The target is an archaeal protein adenylyltransferase, possibly shown here as a single domain of a longer protein.

Target sequence: MDEKLQLSEEIKNKIISILVRHGIKKILVFGSYARNEATPHSDLDLIVEFPEGSTLLDHIGIEFELSEILNMKIDLLSQNGISPYIKDKIMKEAIVIYG

Starting binder sequence: QKKISIDDIKEFRDRIMKQFAFMKDKGISKKSKQSYFNSFLRKKKLLLEEAEEQGVLTDEMIEILDATEEAAKAVVNQ

Structure prediction before any mutation:
Amino acid sequence: MDEKLQLSEEIKNKIISILVRHGIKKILVFGSYARNEATPHSDLDLIVEFPEGSTLLDHIGIEFELSEILNMKIDLLSQNGISPYIKDKIMKEAIVIYG
Amino acid sequence: QKKISIDDIKEFRDRIMKQFAFMKDKGISKKSKQSYFNSFLRKKKLLLEEAEEQGVLTDEMIEILDATEEAAKAVVNQ
Repeated sequence: MDEKLQLSEEIKNKIISILVRHGIKKILVFGSYARNEATPHSDLDLIVEFPEGSTLLDHIGIEFELSEILNMKIDLLSQNGISPYIKDKIMKEAIVIYG
Repeated sequence: QKKISIDDIKEFRDRIMKQFAFMKDKGISKKSKQSYFNSFLRKKKLLLEEAEEQGVLTDEMIEILDATEEAAKAVVNQ
């Protein structure tokens, strides 16, 4: 049987803790983890709605914090900052892990 | 309304360089290094565009990010 990685509850709880501390109220996973196709080398793709008043520097800093704490490649996208075509594709596969 | 400063760009450079130094020492695959490099390029573009929109873009900011790009590319190509 092919082994595919799932997002453990421990990792999920760390993601939630970090992002909620930054004022994020809803967290979605997309990409290979959402499609159950993740391998040990897969990026963890997240999409969130950043709180009002946050800056690009804040968004980048939060992504770095996640990557460093989790020891994983993290792509953290802003829901309001992506094109409608990309957003539609992402939302069809996305899984809510918080909110 | 927080504006991008030269110190913000230097901090971003330092975080990127730390990230790529870690990958150099750990035998990370070229495919994974390329993924981090592409993510850096996206952030570089966004930062330069935001600084330009804010009217604070300087040659020094561009030079720092261009030098960061060259250093990161060297790690990807090893």

Everything reported here is computed rather than measured: the complexes are predicted structures, and each design is judged by how its modelled interface rates.

The first step makes three substitutions in the starting design, which serves as the first reference: K2E, L47R and E50D. Lys2 lies in the binder's N-terminal loop and has no steady contact with the target. Leu47, on the second helix, packs against the target's Leu56 and Ile60, and Glu50, further along that helix, rests against Leu56. The combination is expected to hurt binding badly, so the reference stays. The model no longer settles on a reliable placement, which leaves no new contacts to read. Putting a charged arginine against two greasy target residues is a likely contributor, though the three changes were never separated.

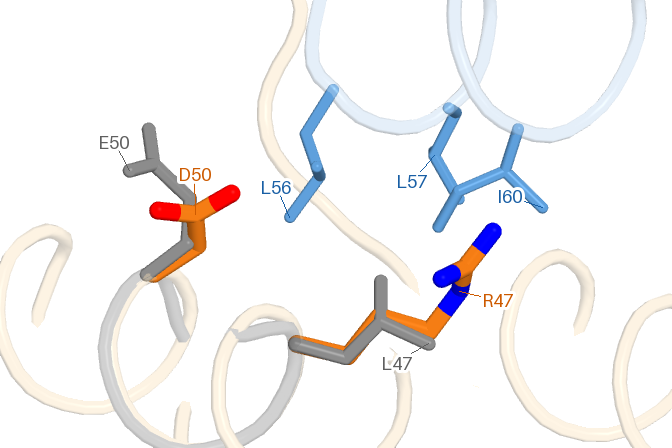
L47R and E50D, with the old side chains in gray, the new ones in orange and the target's Leu56, Leu57 and Ile60 in blue; the variant is laid onto the earlier design's pose. Only one of the repeated predictions is pictured each time, with dashes for its possible hydrogen bonds; some don't hold up in repeat predictions, and the text doesn't count them.

The next step returns to the starting design and pairs R15Y with S32T. Arg15, on the binder's first helix, packs on the target's Phe64 and forms a salt bridge with Glu68. Ser32, near the start of the second helix, only grazes His41. The calculation strongly disfavors the pair, and the reference is unchanged. No trustworthy interface emerges for the new side chains. Tyrosine could still offer a ring to Phe64, but it carries no positive charge for Glu68, which may be part of the trouble.

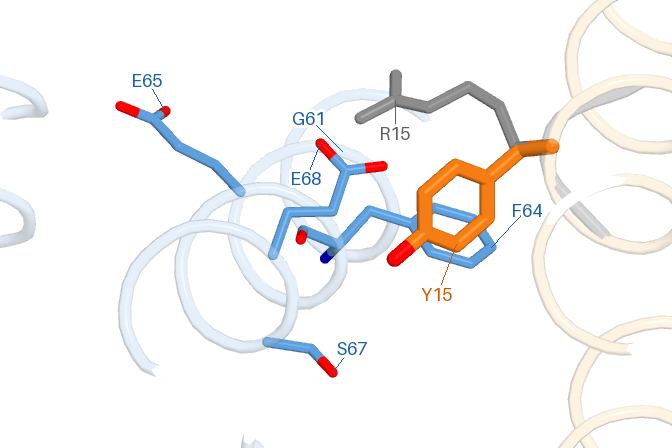
R15Y beside the target's Gly61, Phe64, Glu65, Ser67 and Glu68, with the variant laid onto the earlier design's pose.

Two second-helix substitutions come next, again in the starting design: Y36F and E50D. Tyr36 packs on the target's Lys73, and its side chain hydrogen-bonds to that residue's backbone. Glu50 lies against Leu56. Together they make a much poorer predicted binder, and the reference holds. The predicted pose is too uncertain to show what replaces the old contacts. Phenylalanine keeps the ring but lacks the hydroxyl, so the lost hydrogen bond is a reasonable suspect; E50D, however, remains a possible partner in the damage.

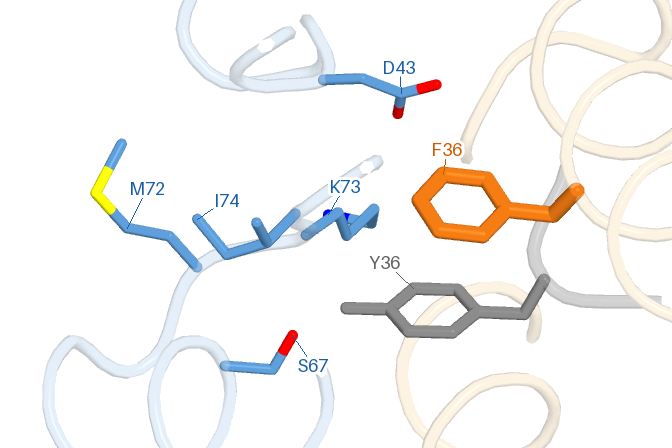
Y36F, with the target's Asp43, Ser67, Met72, Lys73 and Ile74.

A single substitution follows, E11N, also made in the starting design. Glu11 sits on the first helix and makes no steady contact with the target. This design is favored by the calculation, by a plain margin, and becomes the new reference. Asn11 makes no steady contact either. The change removes a negative charge, but the contacts don't explain why that should help.

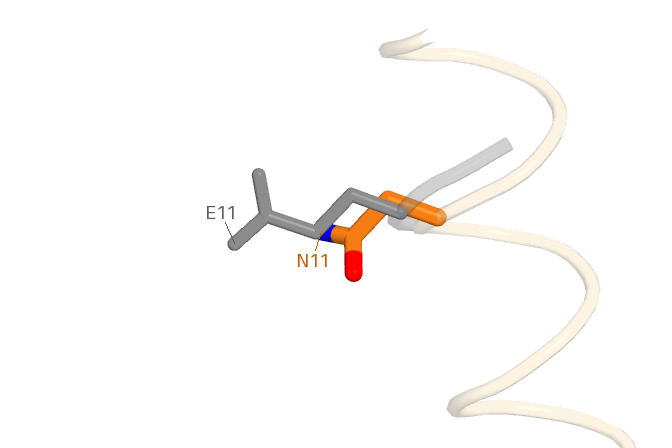
E11N on the binder's first helix, where no target residue is close enough to be drawn.

With Asn11 now carried forward, the next step adds K2P and I28A. Both positions are in loops, Lys2 near the N-terminus and Ile28 between the two helices, and neither side chain has a steady target contact. The result is expected to bind about as well as before, so the reference is kept. Pro2 just brushes the target's Thr55, while Ala28 touches nothing steadily. Positions with so little contact to lose can plausibly change without much consequence.

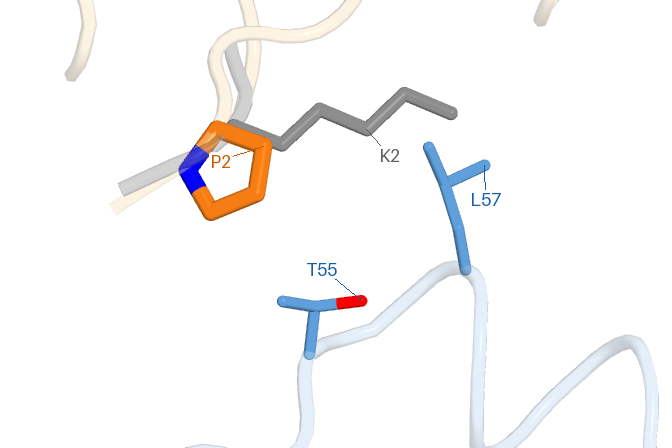
K2P, with the target's Thr55 and Leu57.

Three substitutions are then tried in the reference: R15Y, Q19I and S32T. Arg15 still packs on Phe64 and pairs with Glu68. Gln19, one turn further along the first helix, also packs on Phe64, and Ser32 lightly meets His41. This set is predicted to impair binding severely, and the reference does not move. The model gives no dependable account of the new contacts. Isoleucine adds a nonpolar side chain near Phe64, yet that does not rescue a design that has again given up the positive charge facing Glu68. R15Y and S32T have now appeared together twice, so their separate effects stay hidden.

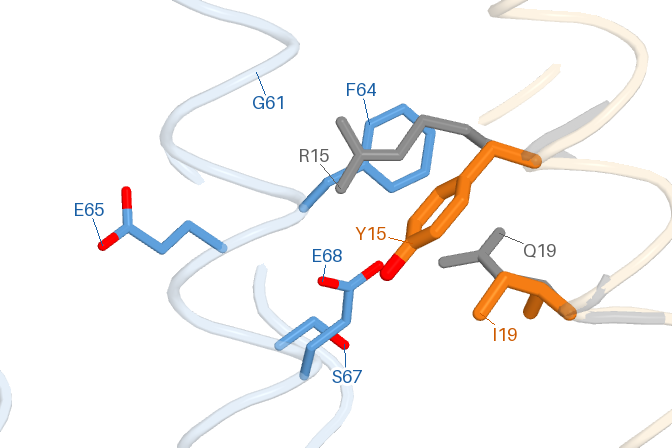
R15Y and Q19I, with the target's Gly61, Phe64, Glu65, Ser67 and Glu68; the variant is laid onto the earlier design's pose.

The next step changes one residue on each helix: I16S and K43F. Ile16 packs on the target's Phe64. Lys43 packs on Ile60 and forms a salt bridge with Glu63. The pair is a better predicted binder, by a plain margin, and becomes the reference. Ser16 now only skims Phe64, whereas Phe43 packs on His59, Ile60 and Glu63. Elsewhere, the binder's Ser39 gains a hydrogen bond to Lys73. The broader packing of an aromatic ring may outweigh the lost salt bridge, but the two substitutions arrive together and the credit cannot be divided.

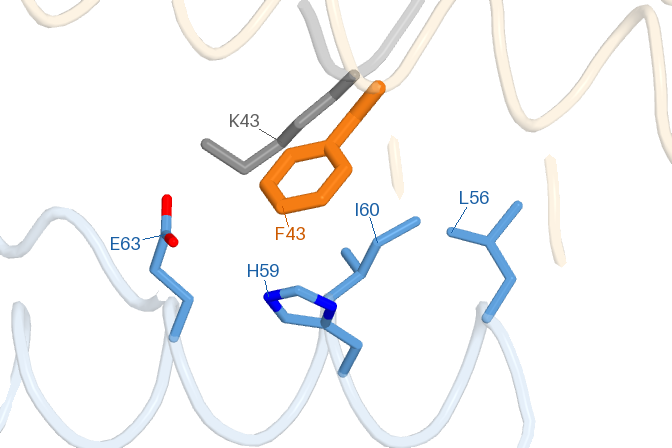
K43F, with the target's Leu56, His59, Ile60 and Glu63.

From this new reference, which carries Asn11, Ser16 and Phe43, the next step takes Q1M, F12M and S39E. Gln1, at the very start of the binder, hardly meets Thr55. Phe12, on the first helix, packs on Ile60 and Phe64, and Ser39, on the second, hydrogen-bonds to Lys73 and Asp75. The trio is expected to be a far weaker binder, so the reference remains. Its interface cannot be modelled with confidence. Glutamate at 39 would bring a negative charge towards the acidic Asp75, one possible source of strain among three changes.

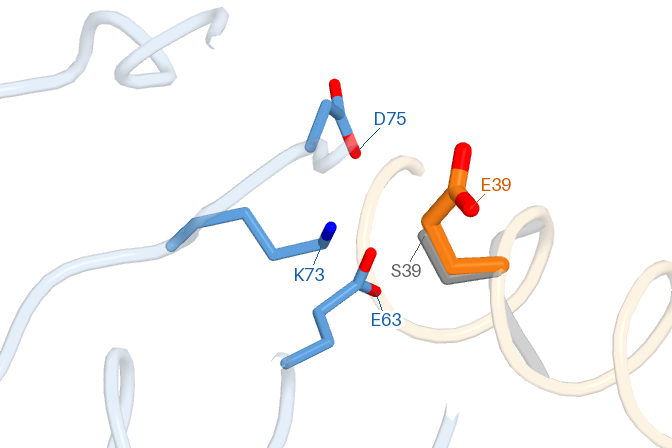
S39E, with the target's Glu63, Lys73 and Asp75; the variant is laid onto the earlier design's pose.

Position 39 is then changed by itself, with S39W. The starting point is the same serine, hydrogen-bonded to the target's Lys73 and Asp75. On its own, this substitution is expected to hurt binding by a large amount, and the reference stands. The placement of Trp39 is not reliable enough to describe. Tryptophan is far bulkier than serine, so crowding at a spot that holds a small polar side chain is the likeliest reason.

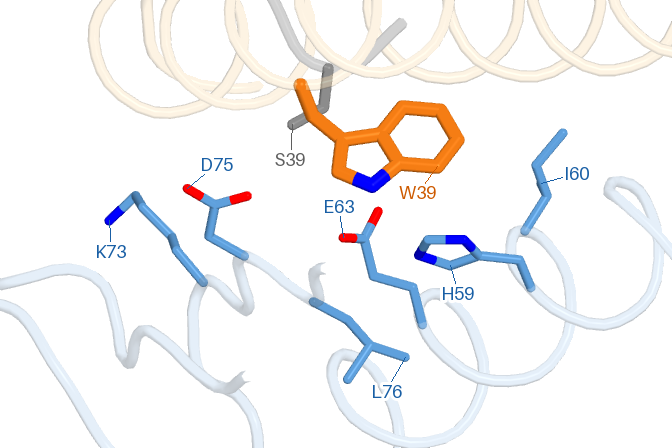
S39W, with the target's His59, Ile60, Glu63, Lys73, Asp75 and Leu76.

Three contacting residues change at once in the next step: F12M, R15S and F43Y. In the reference, Phe12 packs on Ile60 and Phe64, Arg15 packs on Phe64 and pairs with Glu68, and Phe43 packs on His59, Ile60 and Glu63. The calculation disfavors the combination heavily, leaving the reference in place. How the new residues would sit remains unresolved. The set removes one ring and one positive charge while adding a hydroxyl to another ring; any of these could matter, and none can be singled out.

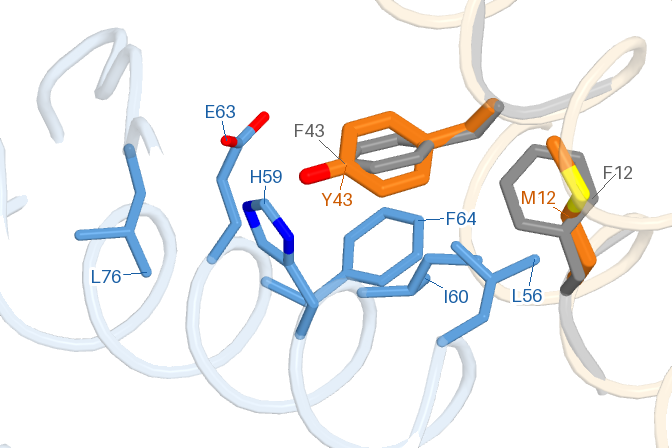
F12M and F43Y, with the target's Leu56, His59, Ile60, Glu63, Phe64 and Leu76; the variant is laid onto the earlier design's pose.

Two loop substitutions follow: Q1L and S29A. Gln1 has only a slight contact with Thr55, and Ser29, in the loop joining the helices, packs on the target's His41. Binding is predicted to be impaired greatly, and the reference is retained. The model cannot place this variant securely. Both changes swap a polar side chain for a nonpolar one, but the modest contacts in the reference don't explain so large a drop.

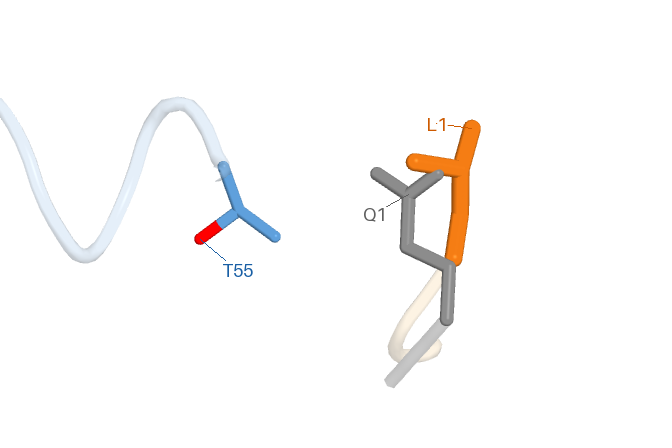
Q1L, with the target's Thr55; the variant is laid onto the earlier design's pose.

The next step tests position 43 alone, with F43I. Phe43 packs on the target's His59, Ile60 and Glu63. The substitution makes a much poorer predicted binder, and the reference is not replaced. No firm contacts can be assigned to Ile43. Isoleucine is still nonpolar, so greasiness alone does not seem to be enough here; the loss of the larger, flat aromatic ring is the probable reason.

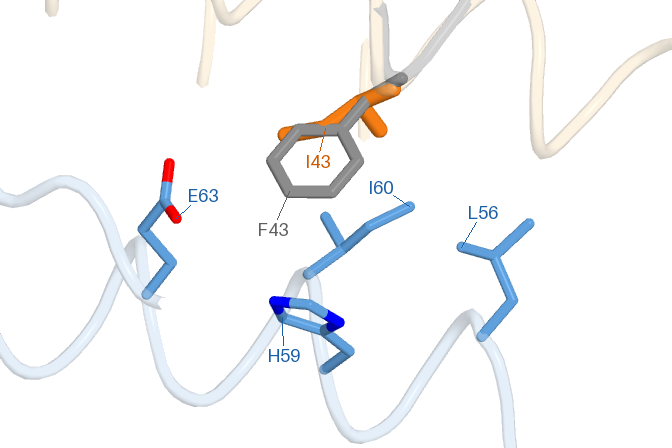
F43I, with the target's Leu56, His59, Ile60 and Glu63; the variant is laid onto the earlier design's pose.

Attention moves to the second helix's Ser35, with the single substitution S35Y. Ser35 hydrogen-bonds to the target's Asp43 and packs on Lys73. The outcome is a large predicted loss, so the reference carries on unchanged. The computed complex is too uncertain for Tyr35's surroundings to be read. Tyrosine also has a hydroxyl, which makes its much greater size, rather than a lack of polarity, the more likely problem.

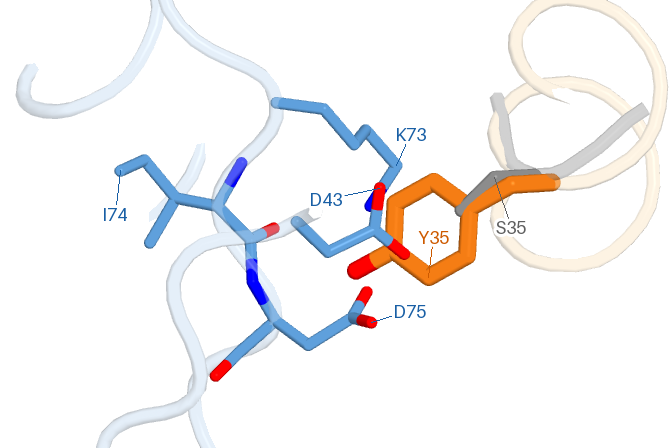
S35Y, with the target's Asp43, Lys73, Ile74 and Asp75; the variant is laid onto the earlier design's pose.

On the first helix, the next step makes one substitution, F12Q. Phe12 packs on Ile60 and Phe64 of the target. Exchanging it for glutamine is expected to hurt badly, and the reference stays where it is. The prediction loses its certainty about how the partners meet. A polar side chain is a poor match for the two nonpolar residues that the ring covers, and here no second change clouds the result.

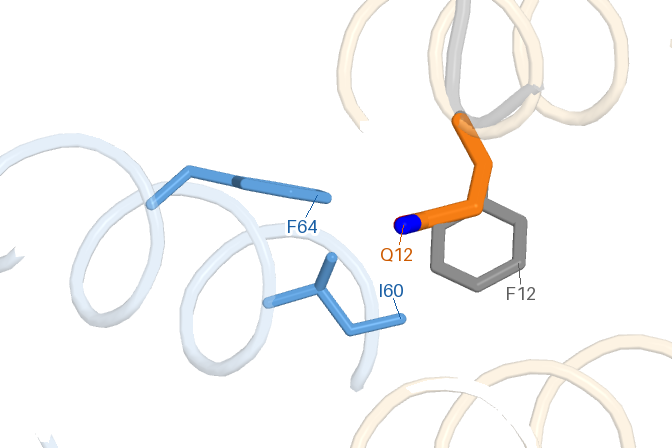
F12Q, with the target's Ile60 and Phe64; the variant is laid onto the earlier design's pose.

Position 43 is changed alone once more, this time with F43L. As before, the ring of Phe43 packs on His59, Ile60 and Glu63. Leucine is strongly disfavored by the calculation, and the reference survives. Leu43 cannot be given a dependable set of contacts. Like isoleucine, it is nonpolar but has no aromatic ring, so this result supports the same inference.

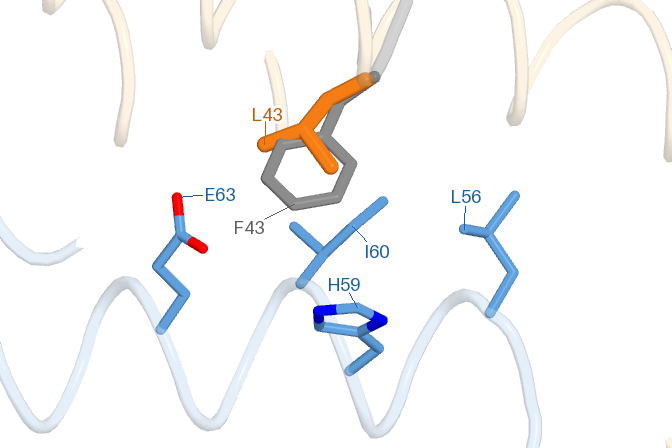
F43L, with the target's Leu56, His59, Ile60 and Glu63; the variant is laid onto the earlier design's pose.

Next comes R42Y, a lone substitution on the second helix. In the reference, Arg42 forms a salt bridge with the target's Glu63; in the starting design its partner was Asp75. Tyrosine here is predicted to impair binding by a wide margin, and the reference is kept. The modelled interface becomes unreliable. An uncharged side chain cannot pair with either acidic residue, which plausibly accounts for at least part of the loss.

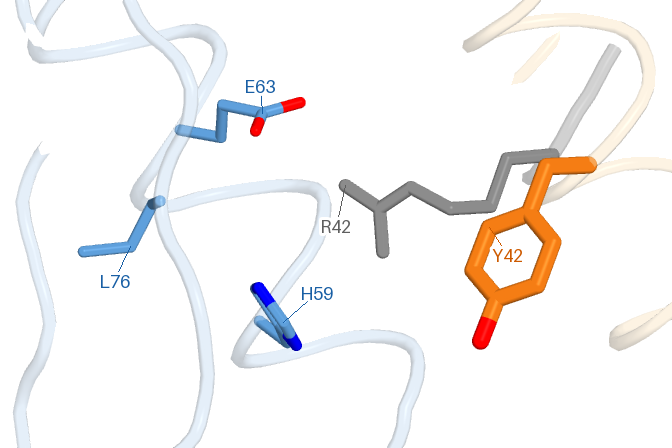
R42Y, with the target's His59, Glu63 and Leu76.

The next step combines K26R, S32Q and K45R. Lys26, late in the first helix, and Lys45, on the second, have no steady target contact. Ser32's side chain hydrogen-bonds to the backbone of His41. The trio is expected to be a stronger binder, by a plain margin, and becomes the reference. Arg26 now packs on Asn71 and hydrogen-bonds to both its side chain and its backbone. Gln32 keeps the bond to His41's backbone, packs on His41 and Lys73, and adds a hydrogen bond to Asp43. Arg45 still touches nothing steadily. Longer polar side chains at 26 and 32 probably reach more of the target's polar loops, though their shares of the gain are unknown.

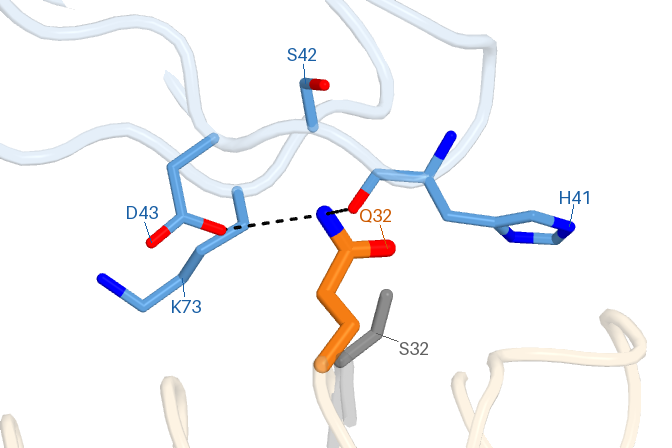
S32Q, with the target's His41, Ser42, Asp43 and Lys73.

With those three changes included, the reference next receives M23A and Q34M. Met23 is on the first helix and Gln34 on the second, and neither has a steady contact with the target. Binding is predicted to be essentially level, so the reference is retained. The new residues make no steady contacts either. Around them, the binder's Phe22 begins to pack on Asn71, while Arg26 loses its packing there and Tyr36 loses its hydrogen bond to Lys73's backbone. These small exchanges may roughly cancel.

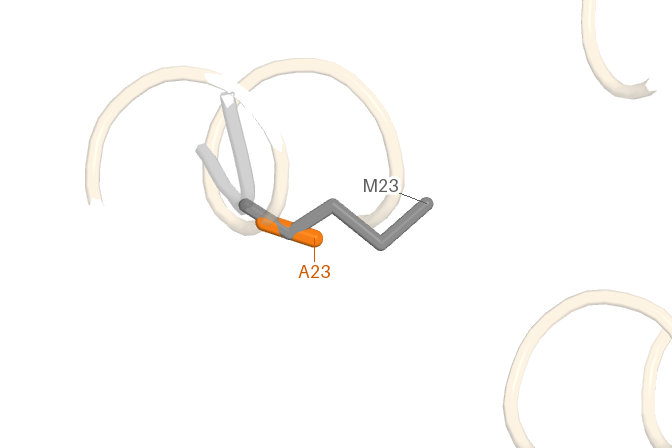
M23A on the binder's first helix, where no target residue is close enough to be drawn.

The next step pairs Q32T with F43K. Gln32 holds the His41 backbone and Asp43 by hydrogen bonds and packs on His41 and Lys73; Phe43 packs on His59, Ile60 and Glu63. The pair is expected to be a far weaker binder, and the reference remains. This time the contacts can be followed, because the binder shifts on the target. Thr32 packs on Phe64 and hydrogen-bonds to Glu68, and Lys43 forms a salt bridge with Asp75. Arg26's packing on Asn71 and Ser39's hydrogen bond to Lys73 disappear. The new polar contacts apparently do not repay what the shift gives up.

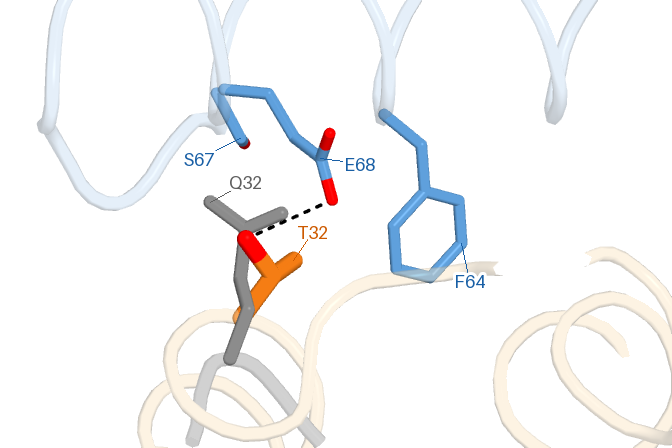
Q32T, with the target's Phe64, Ser67 and Glu68; the old binder is laid onto the new pose.

The best design overall is therefore the one that gained K26R, S32Q and K45R, on top of E11N, I16S and K43F. It is predicted to be a far better binder than the starting design, with a confidently modelled interface.

Best binder sequence: QKKISIDDIKNFRDRSMKQFAFMKDRGISKKQKQSYFNSFLRFKRLLLEEAEEQGVLTDEMIEILDATEEAAKAVVNQ

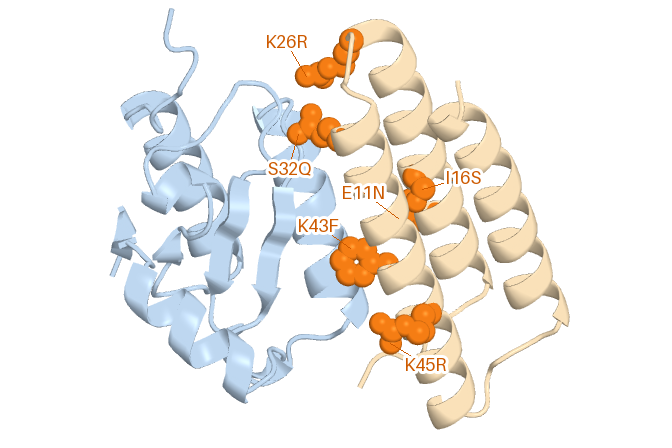
The whole final complex, with the target in pale blue, the binder in pale orange and the side chains that differ from the start as orange spheres.

For this target, the predictions favor a binder that covers a nonpolar helical surface while meeting the polar loops beside it. Phe12 and Phe43 are central to the first task. At 12, facing Ile60 and Phe64, glutamine alone is heavily disfavored; methionine also appears only in losing sets, but never by itself. At 43, near His59 and Ile60, phenylalanine is favored over leucine and isoleucine, each tested alone. Lysine was workable in the starting design, and tyrosine was tried only in company. Leu46 and Leu47 extend the nonpolar contact to Leu56, and a charge at 47 looks risky, though it was not isolated.

Around that surface, the predictions favor small polar side chains at Ser35 and Ser39, where tyrosine and tryptophan respectively bring large losses. They also favor positive charge near the target's acids. Replacing Arg42 alone is costly, even though its salt bridge is absent from the final contacts. Arg15 faces Glu68, and every set that changes it does poorly, always with other substitutions present. Tyr36 is probably best left with its hydroxyl, a lesson that shares its doubt with E50D. Arg26 and Gln32 appear well suited to Asn71, His41 and Asp43, but their gain came as a group.

Positions without steady contacts deserve more modest conclusions. The paired changes at 2 and 28, and at 23 and 34, leave the prediction about level, while E11N helps for reasons the contacts don't reveal. What the predictions advise against most clearly is trading the ring at 12 for a polar side chain, trimming the ring at 43 to a branched nonpolar one, crowding 35 or 39, and removing the charge at 42.